# A nanobody against a Fusobacteriia restriction endonuclease

This site poses the problem of covering exposed hydrophobic side chains that lie among acidic ones. The target, a restriction endonuclease from Fusobacteriia (possibly just one domain of it), presents a loop and strand bearing Ile110, Pro111, Leu112 and Val113, with Met71 and Phe127 nearby. Asp109, Glu115 and Asp125 border this patch, so a binder has to bury nonpolar surface without stranding charged groups.

Target sequence: MDYRDLNIGDKIGNKDIAELFLCSNQGGVRKSKKTNTIVLIAKFDNCSYKHRKEGDTLYFTGMGKKGNQEMKRQNKSILNAADEGFALHLFEVYEEGTYEYAGEVELADIPLVEEQADDTGAMRDVFMFPLKKRNK

Starting nanobody: QVKLEESGGGLVQAGRSLRLSCAASEHTESYDYMGWFRQAPGKERESVAVISYDGSRTSYADSVKGRFTISRDNAKKTLYLQMNSLKPEDTAVYYCAAYNYDNLSNSSWGQGTQVTVSS

Co-folded model of the target and the binder:
Amino acid sequence: MDYRDLNIGDKIGNKDIAELFLCSNQGGVRKSKKTNTIVLIAKFDNCSYKHRKEGDTLYFTGMGKKGNQEMKRQNKSILNAADEGFALHLFEVYEEGTYEYAGEVELADIPLVEEQADDTGAMRDVFMFPLKKRNK
Amino acid sequence: QVKLEESGGGLVQAGRSLRLSCAASEHTESYDYMGWFRQAPGKERESVAVISYDGSRTSYADSVKGRFTISRDNAKKTLYLQMNSLKPEDTAVYYCAAYNYDNLSNSSWGQGTQVTVSS
């Protein structure tokens, strides 16, 4: 099965994502040079990363569990995705183990910076990546 | 670190406008971005607007899009926030910041200027 056969709203498992996109089964940002894709996992259950939906925009919280986040590695991959020819594919998780396909998205604007608690309750700055559905 | 000083805050009636300024003590070319942030009593600090050094890229919080405009004048070492159609929900202390995405811990912050919007 090709990931292009996914429909918005499809619910699949973590292993299925790794197989379809040829990517890691770990982390919230999963880059694959084999498929030229970056899979984004937005978990909305009690996670340390507080993603937000506002209108047609998902503000995806960057990676980095403690201290101020850095625009490196996974975060830089999101920032540079369009320039490097990587398509962003979003999955939303509302209950453990179930990944709901939200479609292909794009970074709409440069990231905002927001204050959020880390896993110890300490406040730090995180990136908020504004993602919108790709126009078709 | 650059020193930042905000000005232009005050009490204003809803529907009116204010322009905030942020004066930098030296040129800010070592910072990729400058931005305006705000914090209302009992709330976490939130981003309002961000602008790149050359002014070519901006981003706004959804709550202010279409009403607020960020701009900068690098020759004057000044960042601006034009705030139109103000609402009581815009009441906050507004902070100017200069920062780089690769090291947010080295950000420079102003002391803040109070904006109060009466209904």
């Amino acid at each position: 099965m090709d990931y292009r056969d996914l429909n918005i709203g499809d619910k699949i498992g973590n292993k299925d994502i790794a197989e379809l996109f040829l990517c890691s089964n770990q982390g919230g940002v999963r880059k694959s040079k084999k498929t030229n894709t970056i899979v984004l996992i937005a978990k909305f259950d009690n996670c340390s990363y507080k993603h937000r939906k506002e209108g047609d925009t998902l503000y995806f919280t960057g990676m980095g569990k403690k201290g101020n986040q850095e625009m490196k590695r996974q975060n830089k991959s999101i920032l540079n995705a369009a320039d490097e020819g990587f398509a962003l594919h979003l999955f939303e998780v509302y209950e453990e183990g179930t990944y709901e396909y939200a479609g292909e998205v794009e970074l709409a604007d440069i990231p905002l910076v927001e204050e959020q608690a880390d896993d110890t309750g300490a406040m730090r700055d995180v990136f908020m990546f504004p993602l919108k559905k790709r126009n078709k | 670190q650059v020193k930042l000083e905000e000005s232009g805050g005050g009490l204003v009636q809803a529907g009116r406008s204010l322009r905030l300024s942020c004066a930098a003590s030296e040129h800010t070319e070592s910072y990729d971005y400058m931005g305006w942030f705000r914090q209302a009593p009992g709330k976490e600090r939130e981003s309002v607007a961000v602008i790149s050094y050359d002014g070519s890229r901006t981003s706004y919080a959804d709550s202010v899009k279409g009403r607020f405009t960020i701009s900068r004048d690098n020759a004057k070492k000044t960042l601006y926030l034009q705030m139109n159609s103000l609402k009581p929900e815009d009441t906050a202390v507004y902070y100017c910041a200069a920062y780089n995405y690769d090291n947010l811990s080295n950000s420079s912050w102003g002391q803040g200027t109070q904006v109060t919007v009466s209904s």

Residues are numbered sequentially along each chain, without an antibody numbering scheme. All structures and outcomes here are model predictions, and none was checked by experiment. A script chose the swaps, and each variant was compared with the baseline, meaning the best design up to that point.

## CDR3 near Met71 and Phe127

The first variant carried L104P in the nanobody's CDR3, where Leu104 lay against the target's Asn68, Val113, Asp125 and Phe127. When this swap was introduced into the baseline, predicted binding was greatly weakened. No reliable binding pose emerged, so there were no new contacts to examine. Proline restricts the backbone and has little reach, and either property could have disrupted the fit.

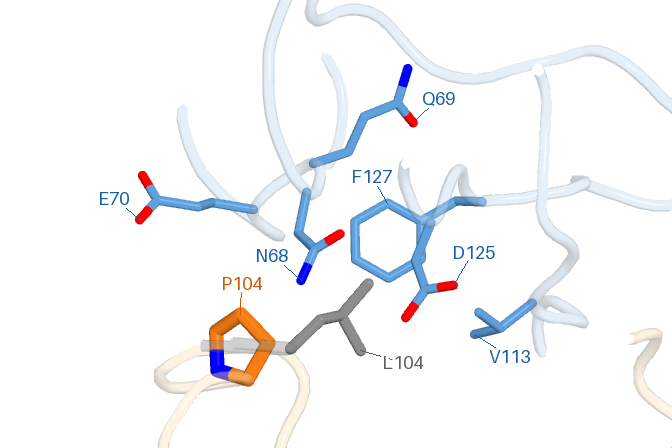
L104P is shown near Asn68, Val113, Asp125 and Phe127, with the old side chain in gray, the new one in orange and target residues in blue. These views use one predicted model apiece and draw its polar contacts as dashes; the discussion ignores those that don't recur across predictions.

L104I replaced the same leucine, with the same target neighbors, by its isomer. Taken alone, this variant was predicted to bind less tightly than the baseline, and it too could not be placed with confidence. Isoleucine matches leucine in size and hydrophobicity but branches at the β-carbon, next to the backbone, which suggested that shape mattered here. Leu104 stayed.

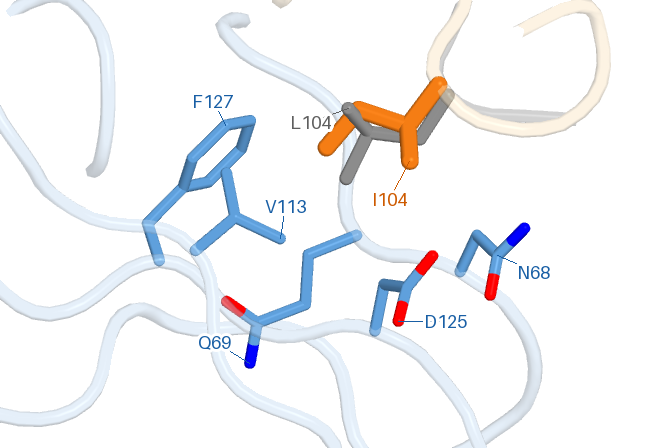
L104I is shown with the target's Asn68, Val113, Asp125 and Phe127.

D102E lengthened an acidic CDR3 residue that only grazed the target's Glu70 and Met71. Per the model, the swap probably left recognition of the target intact. Glu102 brushed the same residues and also Lys76, but formed no steady salt bridge. The position seemed too peripheral for an extra methylene to matter, and the swap was not kept.

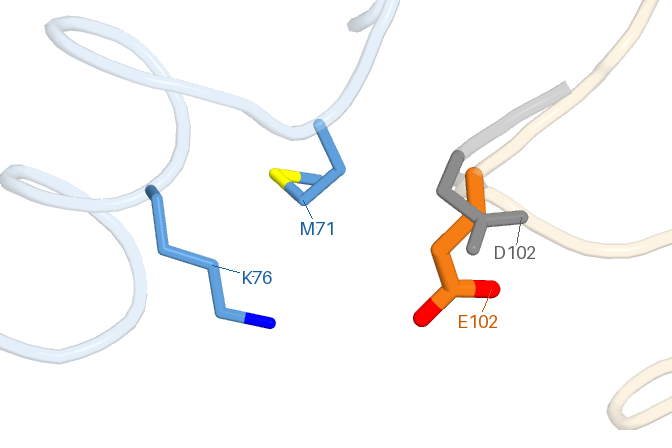
D102E is shown beside the target's Met71 and Lys76.

Y101K changed a CDR3 tyrosine that rested on the target's Met71, Pro111 and Phe127. Tyr101 also hydrogen-bonded to the backbone of Pro111 and made a main-chain hydrogen bond with Met71. With lysine introduced, modelled binding was weakened. Lys101 made only glancing contact with the target's Met71, Leu79 and Phe127. The binder's Asp102 took over the main-chain bond to Met71, and its Ser47 gained contact with Val113, but the baseline remained ahead. A flexible, charged chain was probably a poor substitute for a ring among these nonpolar residues.

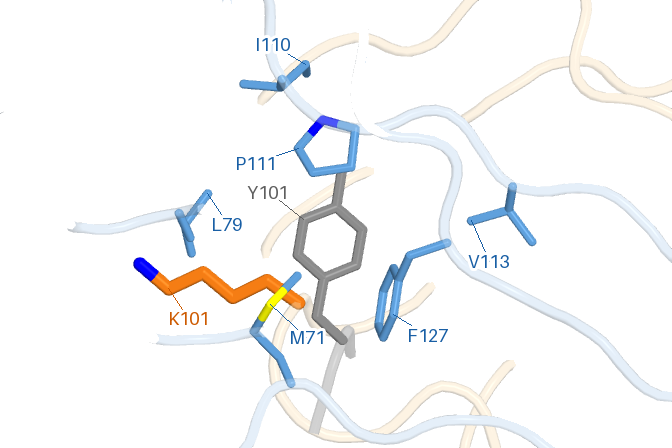
Y101K is shown with the target's Met71, Leu79, Pro111 and Phe127.

## The stretch from Asp109 to Val113

The next variant combined V50I and T58Y in CDR2. Val50 sat against the target's Ile110, while Thr58 just skimmed Asp109 and Ile110. Taken together, the swaps were expected to give about the same binding as the baseline. Ile50 reached the target's Leu112 as well as Ile110, and Tyr58 remained as marginal as the threonine. The pairing left it unclear whether both swaps were neutral or one offset the other, and neither was carried forward from this variant.

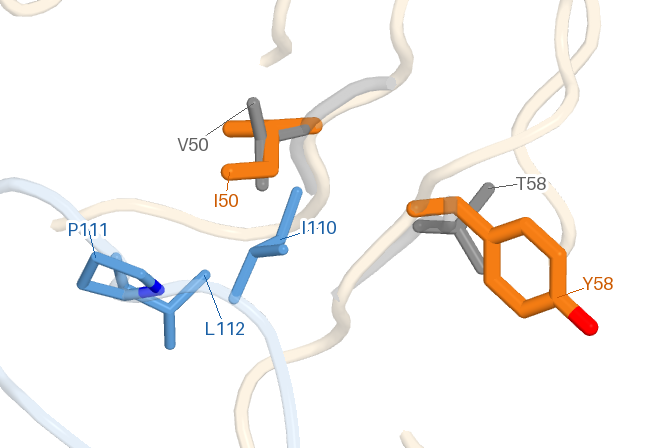
V50I and T58Y are shown near the target's Ile110, Pro111 and Leu112.

Y99F removed the hydroxyl from a CDR3 tyrosine that leaned on the target's Val113. Per the model, this probably enhanced recognition of the target, and the variant became the baseline. Phe99 touched Val113 only lightly, so added contact did not explain the gain. One possibility was that a wholly nonpolar ring cost less to shield from water or supported the loop better.

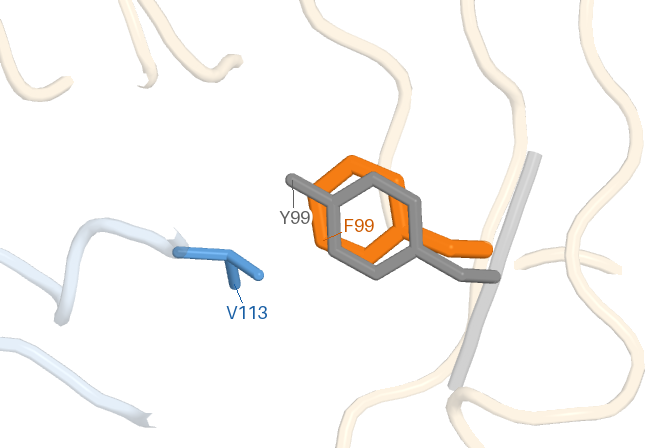
Y99F is shown next to the target's Val113.

R57K exchanged one basic residue for another in CDR2, where Arg57 lay against the target's Ile110. When it was introduced into the baseline, predicted binding improved, and Lys57 was kept alongside Phe99. The lysine still rested on Ile110, while the binder's Ser59 lost its contact with Asp109. These contacts offered no clear explanation, although a slim aliphatic chain may have suited isoleucine better than one ending in a broad guanidinium group.

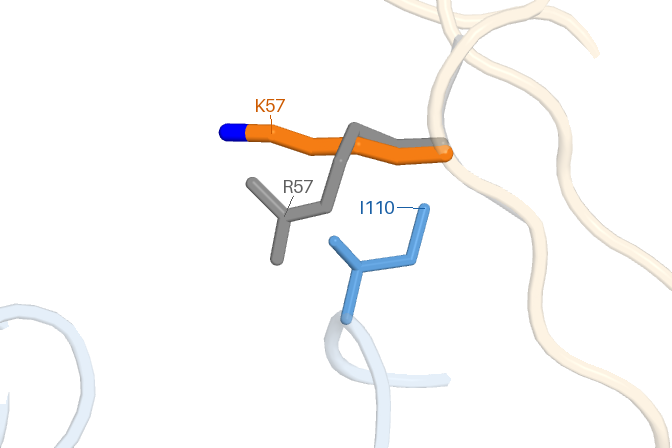
R57K is shown against the target's Ile110.

T58I made the neighboring binder residue nonpolar, at a spot where threonine scarcely met the target's Asp109 and Ile110. Taken alone, this variant was predicted to bind about as tightly as the baseline. Ile58 made the same faint contacts, suggesting that this side chain had little access to the target. Thr58 was retained.

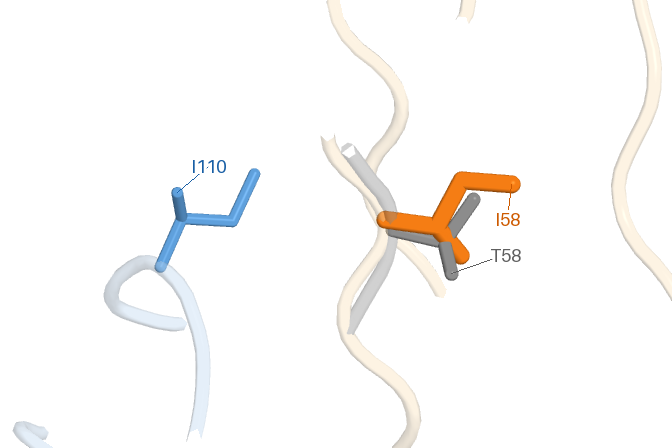
T58I is shown near the target's Ile110.

## CDR3 across Pro111, Val113 and Phe127

Y101I put a branched aliphatic residue in place of the tyrosine that covered the target's Met71, Pro111 and Phe127 and bonded to the Pro111 backbone. Per the model, the swap probably impaired recognition severely. Ile101 touched the same residues but could not make the hydrogen bond. Elsewhere, the binder's Asp62 gained a hydrogen bond to the target's Tyr59, and the binder's Ser59 lost contact with Leu112. Hydrophobic contact alone appeared insufficient at position 101, so the tyrosine stayed.

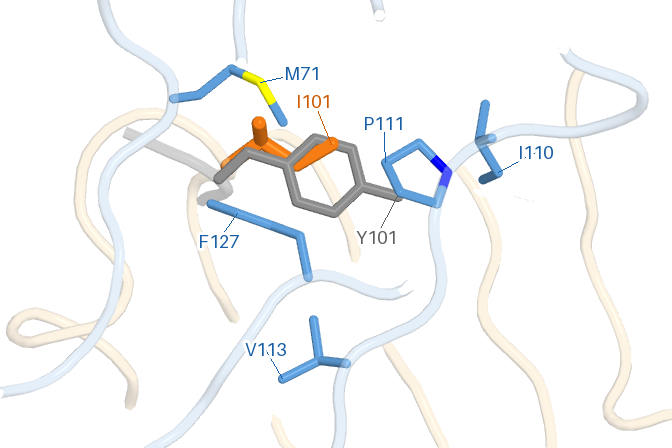
Y101I is shown among the target's Met71, Pro111 and Phe127.

F99K placed a positive charge where the binder's phenylalanine lightly met the target's Val113. Once it was introduced, computed binding was greatly weakened, and no dependable pose was found. Although the target's Asp125 lay in the vicinity, a charge beside Val113 may have been costly to bury, or CDR3 may have needed the ring to hold its shape. Phe99 remained.

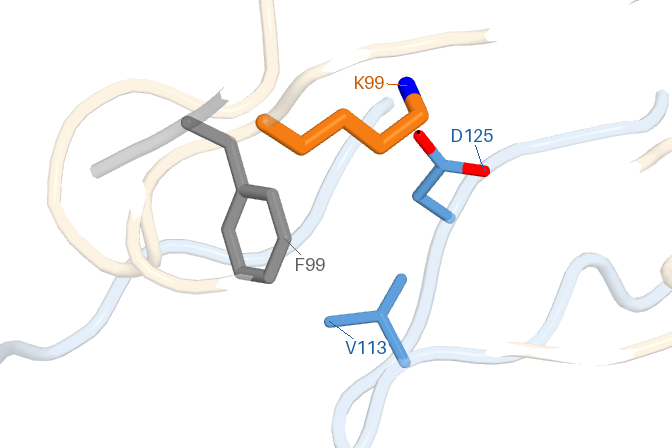
F99K is shown with the target's Val113 and Asp125.

L104W enlarged the binder's leucine, which in this baseline contacted the target's Asn68, Val113 and Phe127. On its own, the variant was expected to bind about as tightly as the baseline. Trp104 lay against Val113, Asp125 and Phe127 and hydrogen-bonded to Asp125. The binder also gained a salt bridge from Asp102 to Lys76 and a hydrogen bond from Asp62 to Tyr59. In exchange, its Phe37 left Val113, its Ser59 left Leu112, and its Arg45 lost a salt bridge with Glu115. The large ring seemed to fit through a rearrangement whose gains and losses cancelled, and it was not adopted.

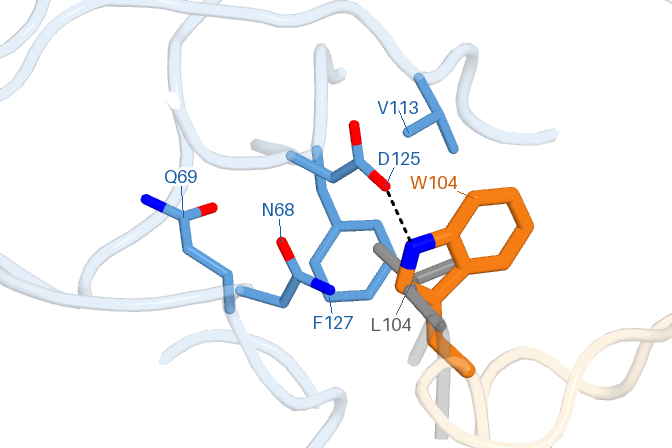
L104W is shown with the target's Asn68, Val113, Asp125 and Phe127.

Y101V shortened the binder residue that spanned the target's Met71, Pro111 and Phe127 and bonded to the Pro111 backbone. Per the model, this probably caused a large loss of recognition, and the variant had no trustworthy pose. Like isoleucine, valine is β-branched and lacks both ring and hydroxyl, so it presumably could neither fill the space nor supply the bond. The baseline was unchanged.

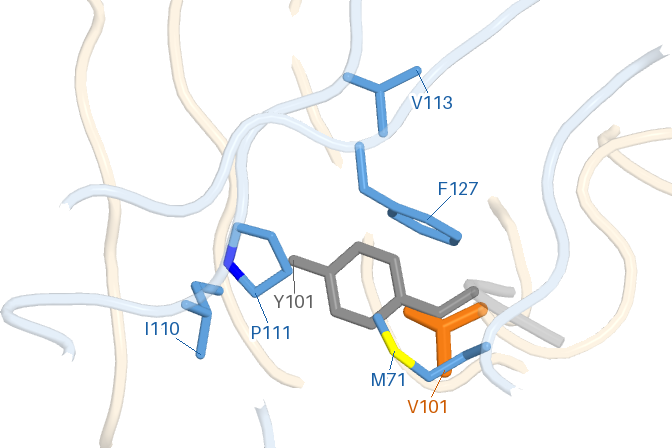
Y101V is shown near the target's Met71, Pro111 and Phe127.

L104V trimmed the binder's leucine where it met the target's Asn68, Val113 and Phe127. With this swap in the baseline, predicted binding was much weaker. Val104 held on to Phe127 alone, while the binder's Ser105 lost its hydrogen bond to Asn68 and its Ser59 lost contact with Leu112. Set beside the proline, isoleucine and tryptophan variants, this suggested that position 104 needed reach without crowding near the backbone. Leu104 was kept.

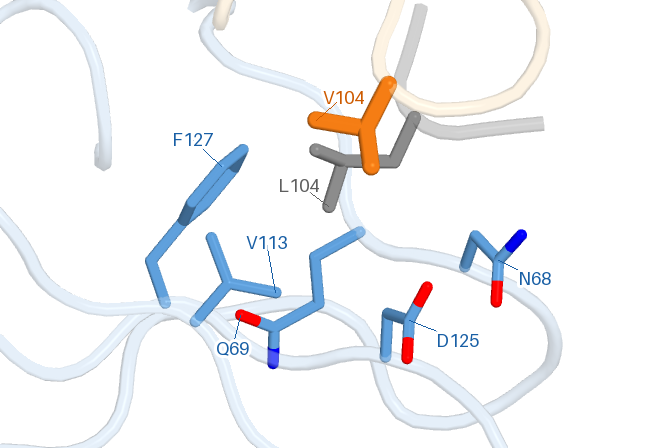
L104V is shown with the target's Asn68, Val113 and Phe127.

## The CDR loops and the hydrophobic patch

Another variant paired S30G in CDR1 with V50I in CDR2. Ser30 had no lasting contact with the target, and Val50 rested on the target's Ile110. Together, the swaps were predicted to give tighter binding than the baseline, and both were carried forward. Gly30 likewise made no steady contact, whereas Ile50 again extended to Leu112 and the binder's Ser47 gained contact with Val113. Fuller coverage of the patch was a plausible cause, but glycine could also have let CDR1 settle differently. V50I had brought no net gain when paired with T58Y, and neither of the present swaps was tried alone, so the credit could not be divided.

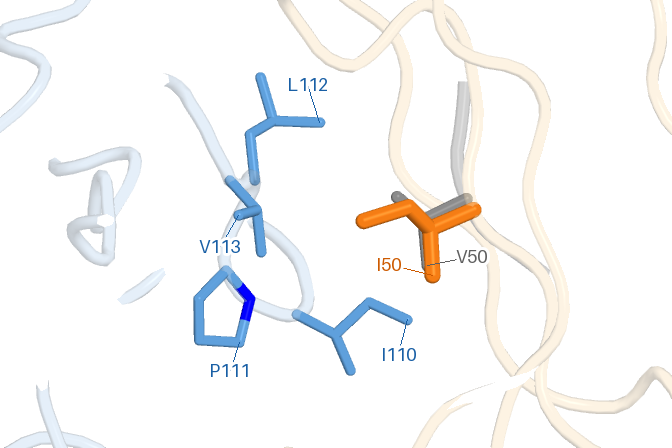
V50I is shown with the target's Ile110, Leu112 and Val113.

T58F and Y101M were then made together. The binder's Thr58 lay at the fringe of the target's Asp109 and Ile110, and its Tyr101 covered Met71, Pro111 and Phe127 while bonding to the Pro111 backbone. Per the model, the pair probably impaired recognition, and it was not kept. Phe58 stayed at the fringe. Met101 retained the nonpolar contacts and made a main-chain hydrogen bond with Met71, but lacked the bond to Pro111. Earlier variants made Y101M the likelier cause, though this one did not isolate it.

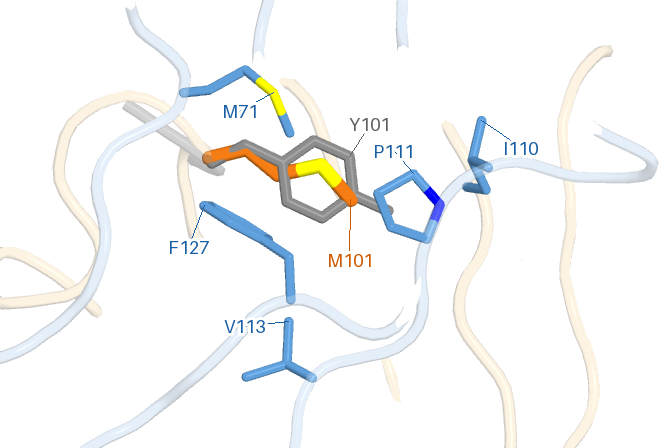
Y101M is shown among the target's Met71, Pro111 and Phe127.

## The assembled interface

The best design overall carried S30G, V50I, R57K and Y99F. It was predicted to bind far better than the starting nanobody, with moderate confidence in the modelled interface.

Final nanobody: QVKLEESGGGLVQAGRSLRLSCAASEHTEGYDYMGWFRQAPGKERESVAIISYDGSKTSYADSVKGRFTISRDNAKKTLYLQMNSLKPEDTAVYYCAAFNYDNLSNSSWGQGTQVTVSS

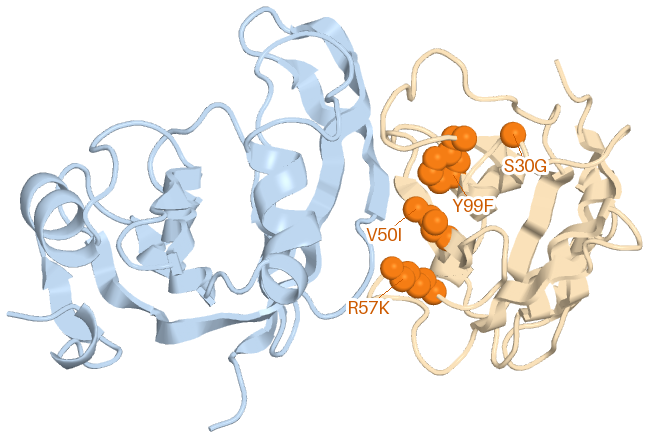
The whole final complex is shown with the target in pale blue, the binder in pale orange and the side chains that differ from the start as orange spheres.

## What the target wants from a binder

The predictions favored keeping the CDR3 anchors. The binder's position 101 did best with tyrosine, whose ring covered the target's Met71, Pro111 and Phe127 and whose hydroxyl could bond to the Pro111 backbone. Position 104 suited leucine against Asn68, Val113 and Phe127, and tolerated tryptophan. At position 99, beside Val113, phenylalanine was preferred to tyrosine.

Around the target's Ile110 and Leu112, the favored design used Tyr33, Lys57, Ser59 and Ile50, the last adopted together with Gly30. Its framework also contributed, though no swap probed it: Arg45 and Ser47 made main-chain hydrogen bonds with the target's Glu115 and Val113, and Arg45 formed salt bridges with Glu115 and Asp125.

The swaps tried at binder positions 58 and 102 offered no evident gain. The predictions argued against lysine at 99 or 101, aliphatic replacements for Tyr101, and proline or β-branched residues at 104.